# Two helices on a thioesterase sheet

The site on this thioesterase domain-containing protein from Actinomycetota posed a problem of mixed chemistry. Its β-strands exposed aliphatic side chains among threonines, asparagines and glutamates, beside a loop rich in arginine. Any binder covering the nonpolar part would also have to accommodate the charged and polar groups around it.

Target sequence: MKDGNGGLSAEQLSALSRHFEEDITFSRHMGARVKDVEPGRATLYIDVEEFHMNGAGSLHGGVYASLIDNAMGLALIALVGVRTATVNLNVHFLGPVKEGRISCTAEVVHRSRRLATLEARVCNGEGELVALGTGTFRVFEQRGNPLV

Starting minibinder, 94 residues: SSFFDPGLSTRERLRLLMSFLEKVDRVLPDAPDDDYTAFVGLFAQHAQAAHDAGERLSEADLQDLYDAADQLFSGQSEADRNEVKALTRDFADN

The predicted pose of the binder on its target:
Amino acid sequence: MKDGNGGLSAEQLSALSRHFEEDITFSRHMGARVKDVEPGRATLYIDVEEFHMNGAGSLHGGVYASLIDNAMGLALIALVGVRTATVNLNVHFLGPVKEGRISCTAEVVHRSRRLATLEARVCNGEGELVALGTGTFRVFEQRGNPLV
Amino acid sequence: SSFFDPGLSTRERLRLLMSFLEKVDRVLPDAPDDDYTAFVGLFAQHAQAAHDAGERLSEADLQDLYDAADQLFSGQSEADRNEVKALTRDFADN
């Protein structure tokens, strides 16, 4: 059960992580795993394999973007406990990846009534920054009684 | 500080963007969520693209955003749509 102000509990975070890795077909096929998730911050990783590559033998730009979007979504859901949706995603590709593990840490920067903004950093196995992301997400909250 | 100030961190720029979007929300508290969200997406895209180019929002950017405000918020008063346009101009200029 979501916690409107305190974010998800440890048990809910564990269930969210399992759901992401096992129940979401896109995540499972991509090989995305949850390293850590807490309200407002999440770290995902993949072990790069041949099917992740573009035609030039480097990590496909779509893989970076997908990892960033998923990490941002998890960080936000972990904080707000309600449905969210991506409004805008920006990715800056800073370095190629041909093998090994990449990790993406996303953090909520600001949250308002209907929106949140997030940033994310993608690092390779040596800790070098290989991509940056920013995003704006819609927060769908249950409406309360009308205000006077 | 200006969203377009090259000395700002990503976090500072995102906070300025959110501050602007919250002002728009206050002018149009009853706008349908989908319409507000569509405007947010378009605005963020224009602002980010200008920033990435080392530029400010152009007059062409502003015209696109004004047209979007007229289309997306057609169910709101003309005065409120004009206030959104004024906020948009202020963001671009300051």

All structures and binding effects here were computed, not measured, by predicting each complex and assessing its interface.

In the starting model, the binder's helix 1 ran across target residues V109, T117 and L115, with salt bridges at either end. Helix 2 lay alongside it, reaching from the target's R114 and R138 to its N88 and N90. Each step made one mutation in the current lead, the best design up to that point.

## 1. D25→N

With D25→N in helix 1, the binder was predicted to bind far worse. The aspartate had formed salt bridges with the target's R113 and R114, whereas the variant could not be placed reliably. Asparagine is almost the same shape but neutral, which pointed to the lost charge as the cause.

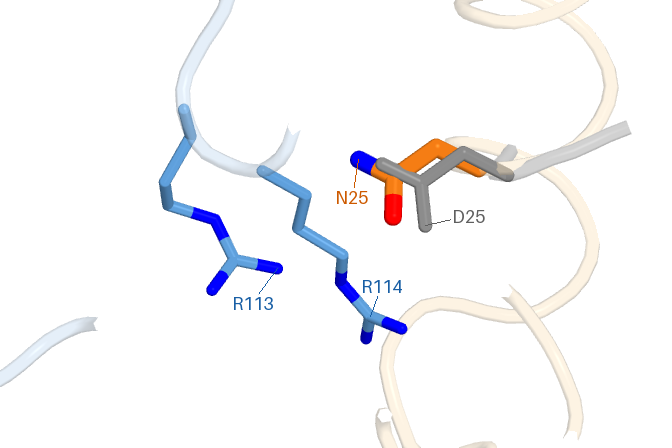
D25→N beside target R113 and R114, with the old side chain gray, the new one orange and target residues blue. Throughout, dashed lines are the polar contacts of just the one model drawn; only those that persist from model to model count as bonds in the text.

## 2. D25→Q

D25→Q also gave far worse predicted binding. No dependable model of the complex emerged. Glutamine offers a longer reach, but its neutral amide apparently could not replace a carboxylate between two arginines, and the starting design remained the lead.

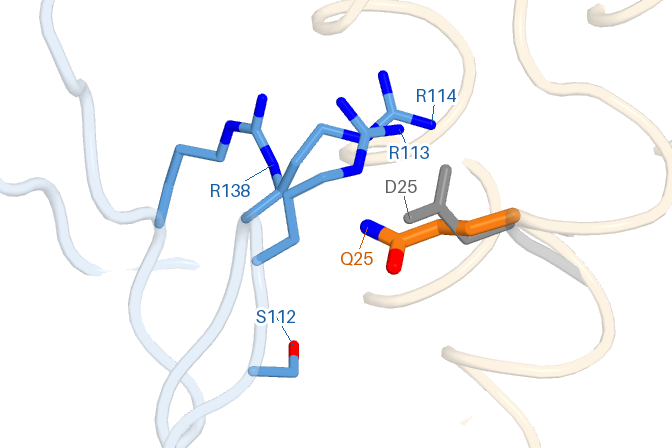
D25→Q laid onto the earlier design's pose, with target S112, R113, R114 and R138.

## 3. L21→F

The helix 1 mutation L21→F was predicted to bind better, and this variant became the current lead. Both side chains rested against the target's L115. With the partner unchanged, the gain probably came from the broader ring covering that leucine more fully.

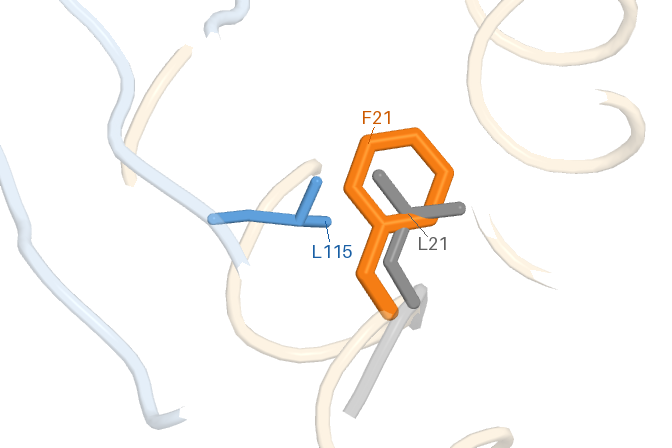
L21→F with target L115.

## 4. R11→K

R11→K left predicted binding about the same and was not kept. Early in helix 1, the arginine had paired with the target's E107 and E119. Lysine retained the bridge to E107 and the packing against V109 and E119, suggesting that one ion pair from a long cationic side chain was enough.

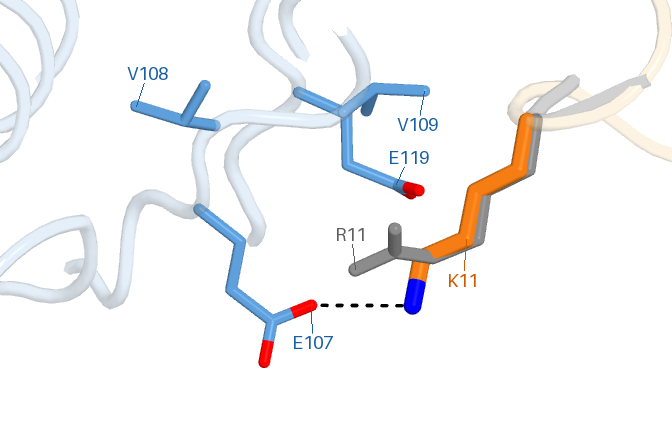
R11→K among target E107, V108, V109 and E119.

## 5. Q45→I

Predicted binding was far worse after Q45→I in helix 2. The glutamine had only grazed the target's N88, yet the isoleucine variant had no well-defined binding mode. So light a contact did not explain so large a loss.

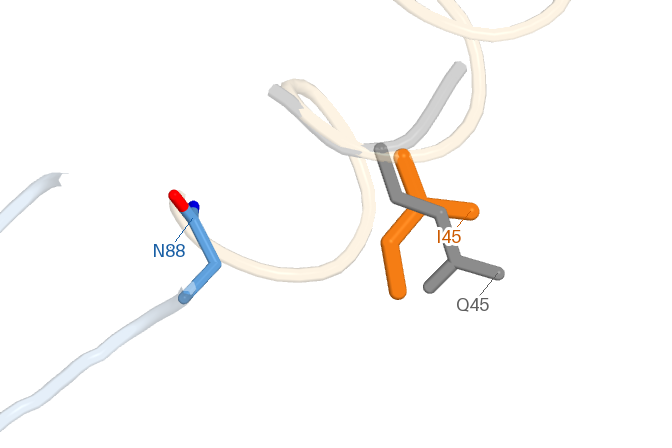
Q45→I near target N88.

## 6. M18→L

The M18→L variant was predicted to bind far worse. From the middle of helix 1, methionine had lain against the target's H110, S112, L115, A116 and T117. Leucine touched a similar set, exchanging A116 for R111, but two hydrogen bonds disappeared: binder E22 to target H110, and the backbone bond from binder P29 to target R113. A branched side chain may have seated the helix less well than the flexible thioether.

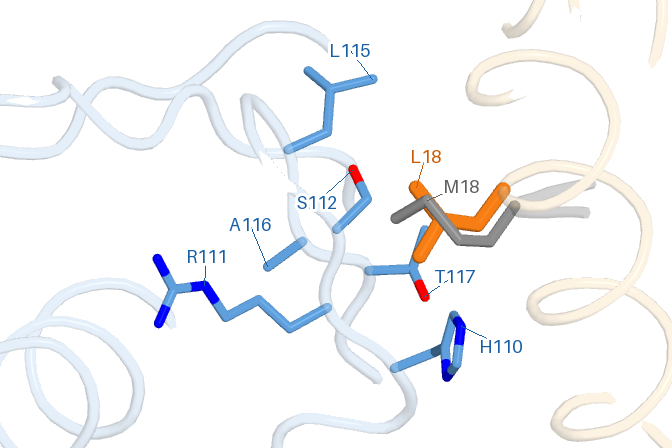
M18→L against target H110, R111, S112, L115, A116 and T117.

## 7. Q45→R

Q45→R made no appreciable difference to predicted binding, so glutamine stayed. Arginine likewise only brushed the target's N88, and relief of a like-charge approach between binder D33 and target E141 brought no evident benefit. Set against isoleucine, the result suggested that this position tolerated long, polar side chains.

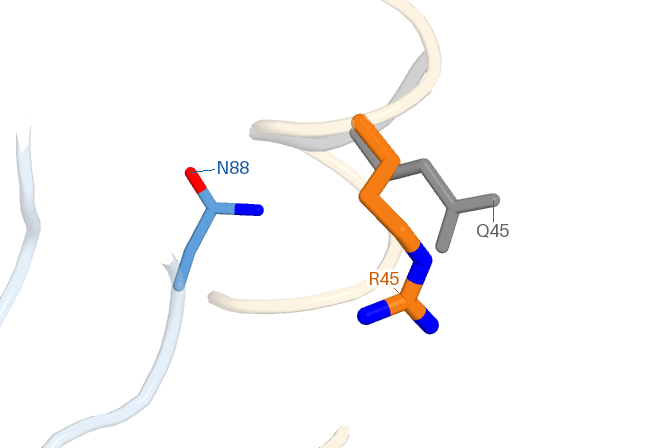
Q45→R near target N88.

## 8. P29→D

With P29→D, in the loop between the two helices, the design was predicted to bind worse. The backbone hydrogen bond to the target's R113 was lost, and the aspartate scarcely reached R113 or R114. Proline's rigidity may have held the loop in position, a service that a nearby negative charge did not replace.

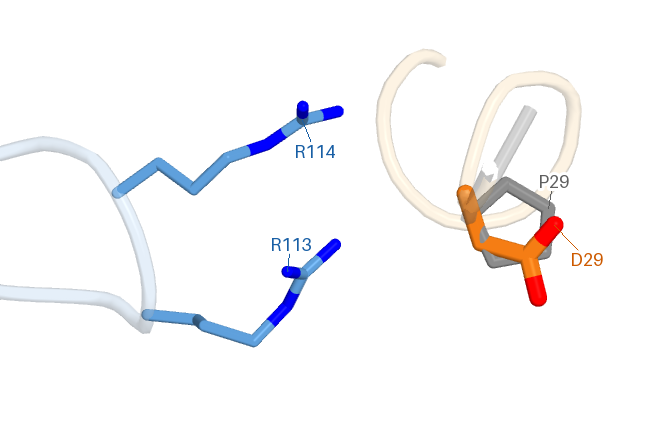
P29→D beside target R113 and R114.

## 9. F21→D

F21→D was predicted to bind worse than the current lead. Aspartate exchanged the ring's contact with target L115 for a hydrogen bond to S112. Binder T37 gained contact with L115, but binder E22, Y36 and A44 lost their packing against S112, L115 and N88, respectively. The new polar bond seemed insufficient to repay the lost nonpolar contact.

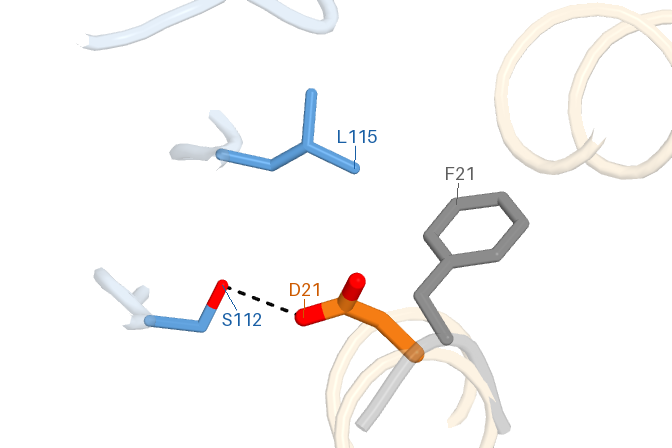
F21→D with target S112 and L115.

## 10. R11→L

Far worse binding was predicted for R11→L. Leucine could form neither of the salt bridges to the target's E107 and E119, and the complex could not be modelled with confidence. Since lysine had been tolerated, positive charge was probably what this acidic patch required.

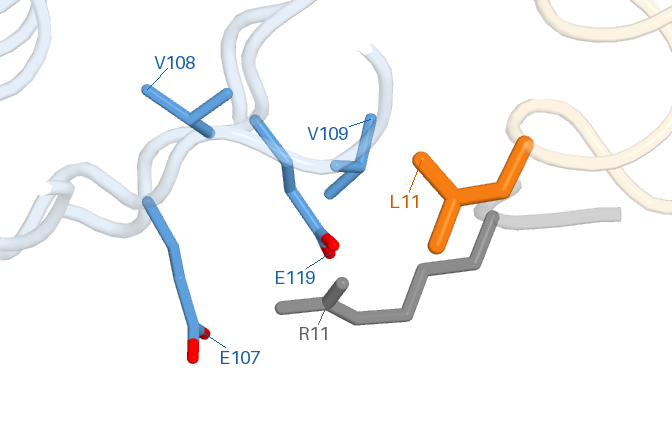
R11→L among target E107, V108, V109 and E119.

## 11. F21→V

After F21→V, the binder was predicted to bind far worse. Valine still touched the target's L115, while binder A44 lost contact with N88. Valine cost more than aspartate had, so hydrophobicity alone could not account for this position. Its short, β-branched side chain may have covered too little and suited the helix poorly, with no hydrogen bond in return.

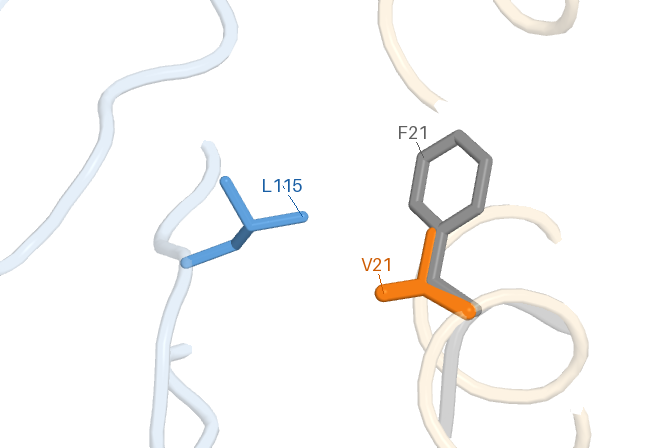
F21→V with target L115.

## 12. D25→H

D25→H made predicted binding far worse. The paired salt bridges to target R113 and R114 gave way to an uncertain placement of the binder. Histidine can form hydrogen bonds, but it is bulkier than aspartate and presumably offered the arginines no complementary charge.

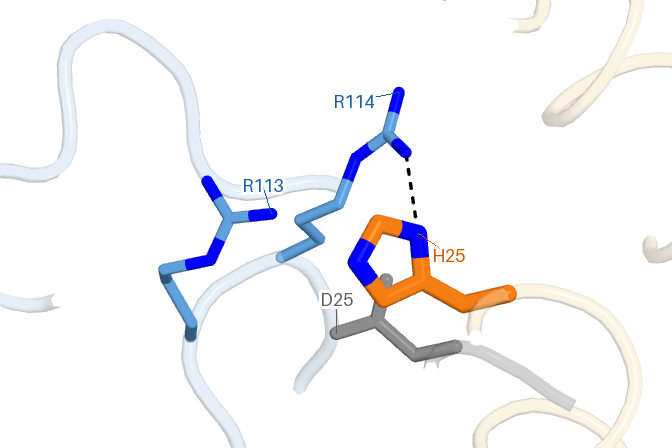
D25→H beside target R113 and R114.

## 13. V40→A

The helix 2 mutation V40→A was predicted to bind better and was carried forward with F21. Alanine still touched the target's L115 in this model, and binder T37 now reached it too. Removing two methyl groups may have let the helix settle closer, and alanine's strong helical preference could also have helped.

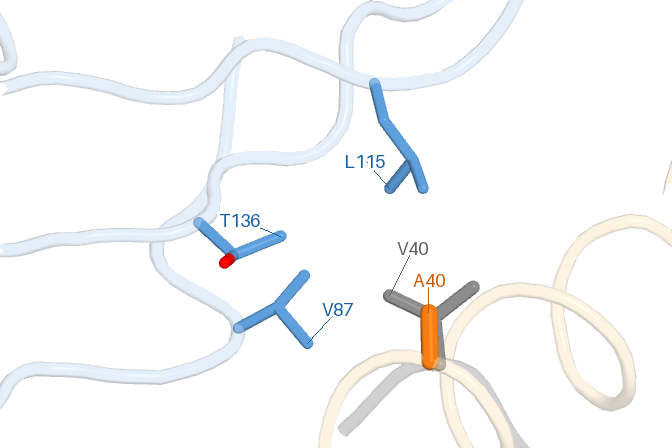
V40→A with target V87, L115 and T136.

## 14. D25→Y

The design carrying D25→Y was predicted to bind far worse. It yielded no trustworthy arrangement on the target. Where aspartate had bridged target R113 and R114, tyrosine could in principle have stacked against an arginine, but a large neutral ring appeared to be no substitute.

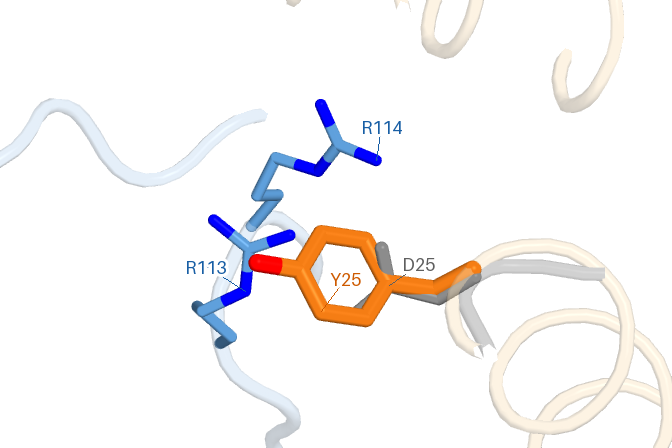
D25→Y laid onto the earlier design's pose, with target R113 and R114.

## 15. Q48→N

Better binding was predicted for Q48→N, which joined F21 and A40 in the current lead. On helix 2, glutamine had simply leaned against the target's N90. Asparagine kept that contact and added a hydrogen bond to N88. Being one methylene shorter probably put its amide in better register with this polar part of the sheet.

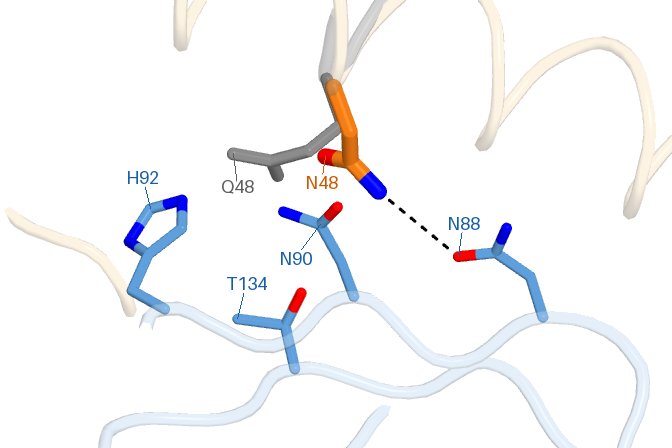
Q48→N among target N88, N90, H92 and T134.

## 16. D25→S

D25→S was predicted to bind worse. One hydrogen bond to target R114 replaced both salt bridges. Binder L14, D33 and A40 gained packing, but M18 and E22 lost contact with target S112, and L28 lost its backbone bond to R114. The penalty was milder than for the amides or rings, perhaps because a small hydroxyl could still fit against the loop and engage it.

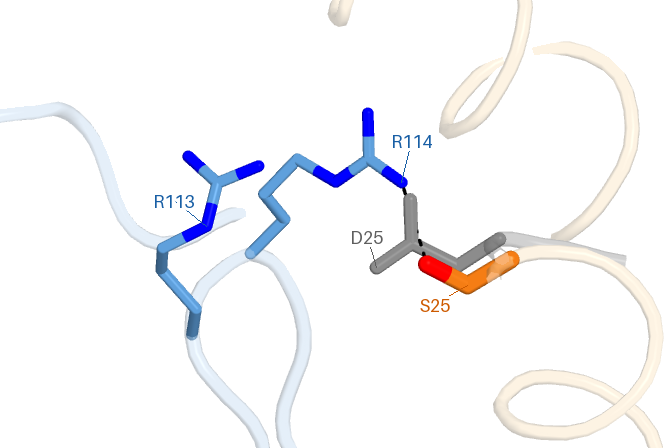
D25→S beside target R113 and R114.

## 17. F21→V

F21→V, now made alongside A40 and N48, was again predicted to bind far worse. Valine kept a contact with target L115, while binder M18 gained packing against T117 and binder E22 a hydrogen bond to H110. Those additions did not explain the loss, which more plausibly reflected the missing ring.

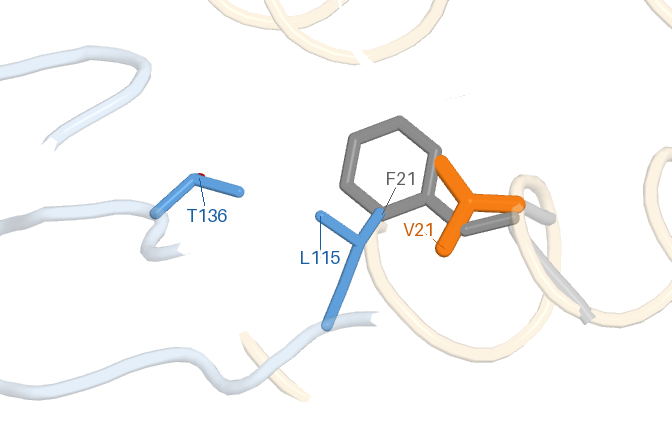
F21→V with target L115 and T136.

## 18. D25→W

With D25→W, predicted binding was far worse, and the current lead was retained. No credible bound position was found. The indole removed the charge that had paired with target R113 and R114, and its bulk may also have crowded their loop.

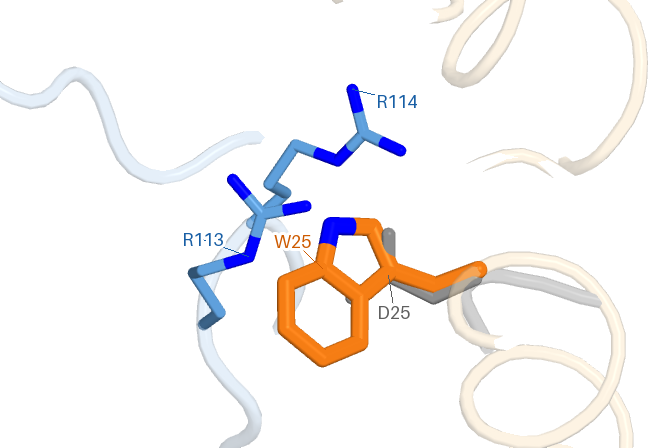
D25→W laid onto the earlier design's pose, with target R113 and R114.

## The resulting design

The best design of the series carried L21→F/V40→A/Q48→N. Its interface was modelled with confidence, and it was predicted to bind far better than the start.

Final sequence: SSFFDPGLSTRERLRLLMSFFEKVDRVLPDAPDDDYTAFAGLFAQHANAAHDAGERLSEADLQDLYDAADQLFSGQSEADRNEVKALTRDFADN

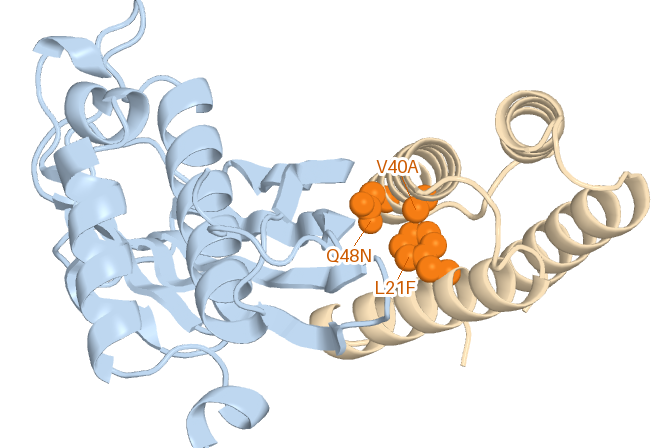
The whole final complex, with the target pale blue, the binder pale orange and the side chains that differ from the start as orange spheres.

## What the target asked of a binder

The predictions favored a nonpolar center held between two charged anchors. Binder position 25 needed aspartate opposite the target's R113 and R114: serine carried a clear cost, and amides and aromatic rings a severe one. Position 11 needed a cation opposite the target's E107 and E119, with arginine and lysine about equal and leucine to be avoided.

Around the target's L115, the preferred size depended on position. The models favored flexible methionine at binder position 18, broad phenylalanine at 21 and small alanine at 40. Branched aliphatic residues did less well at all three, as did aspartate at 21.

At the margins, they favored proline over aspartate at 29, glutamine or arginine over isoleucine at 45, and the short amide of asparagine at 48, facing the target's N88 and N90. The final model also paired binder D33 with target R114 and R138, D34 with R138, and D52 with N90 and H92, although no mutation tested these. Overall, the predictions favored keeping charges complementary at both ends of helix 1 and fitting each side chain between them to the shape of the sheet.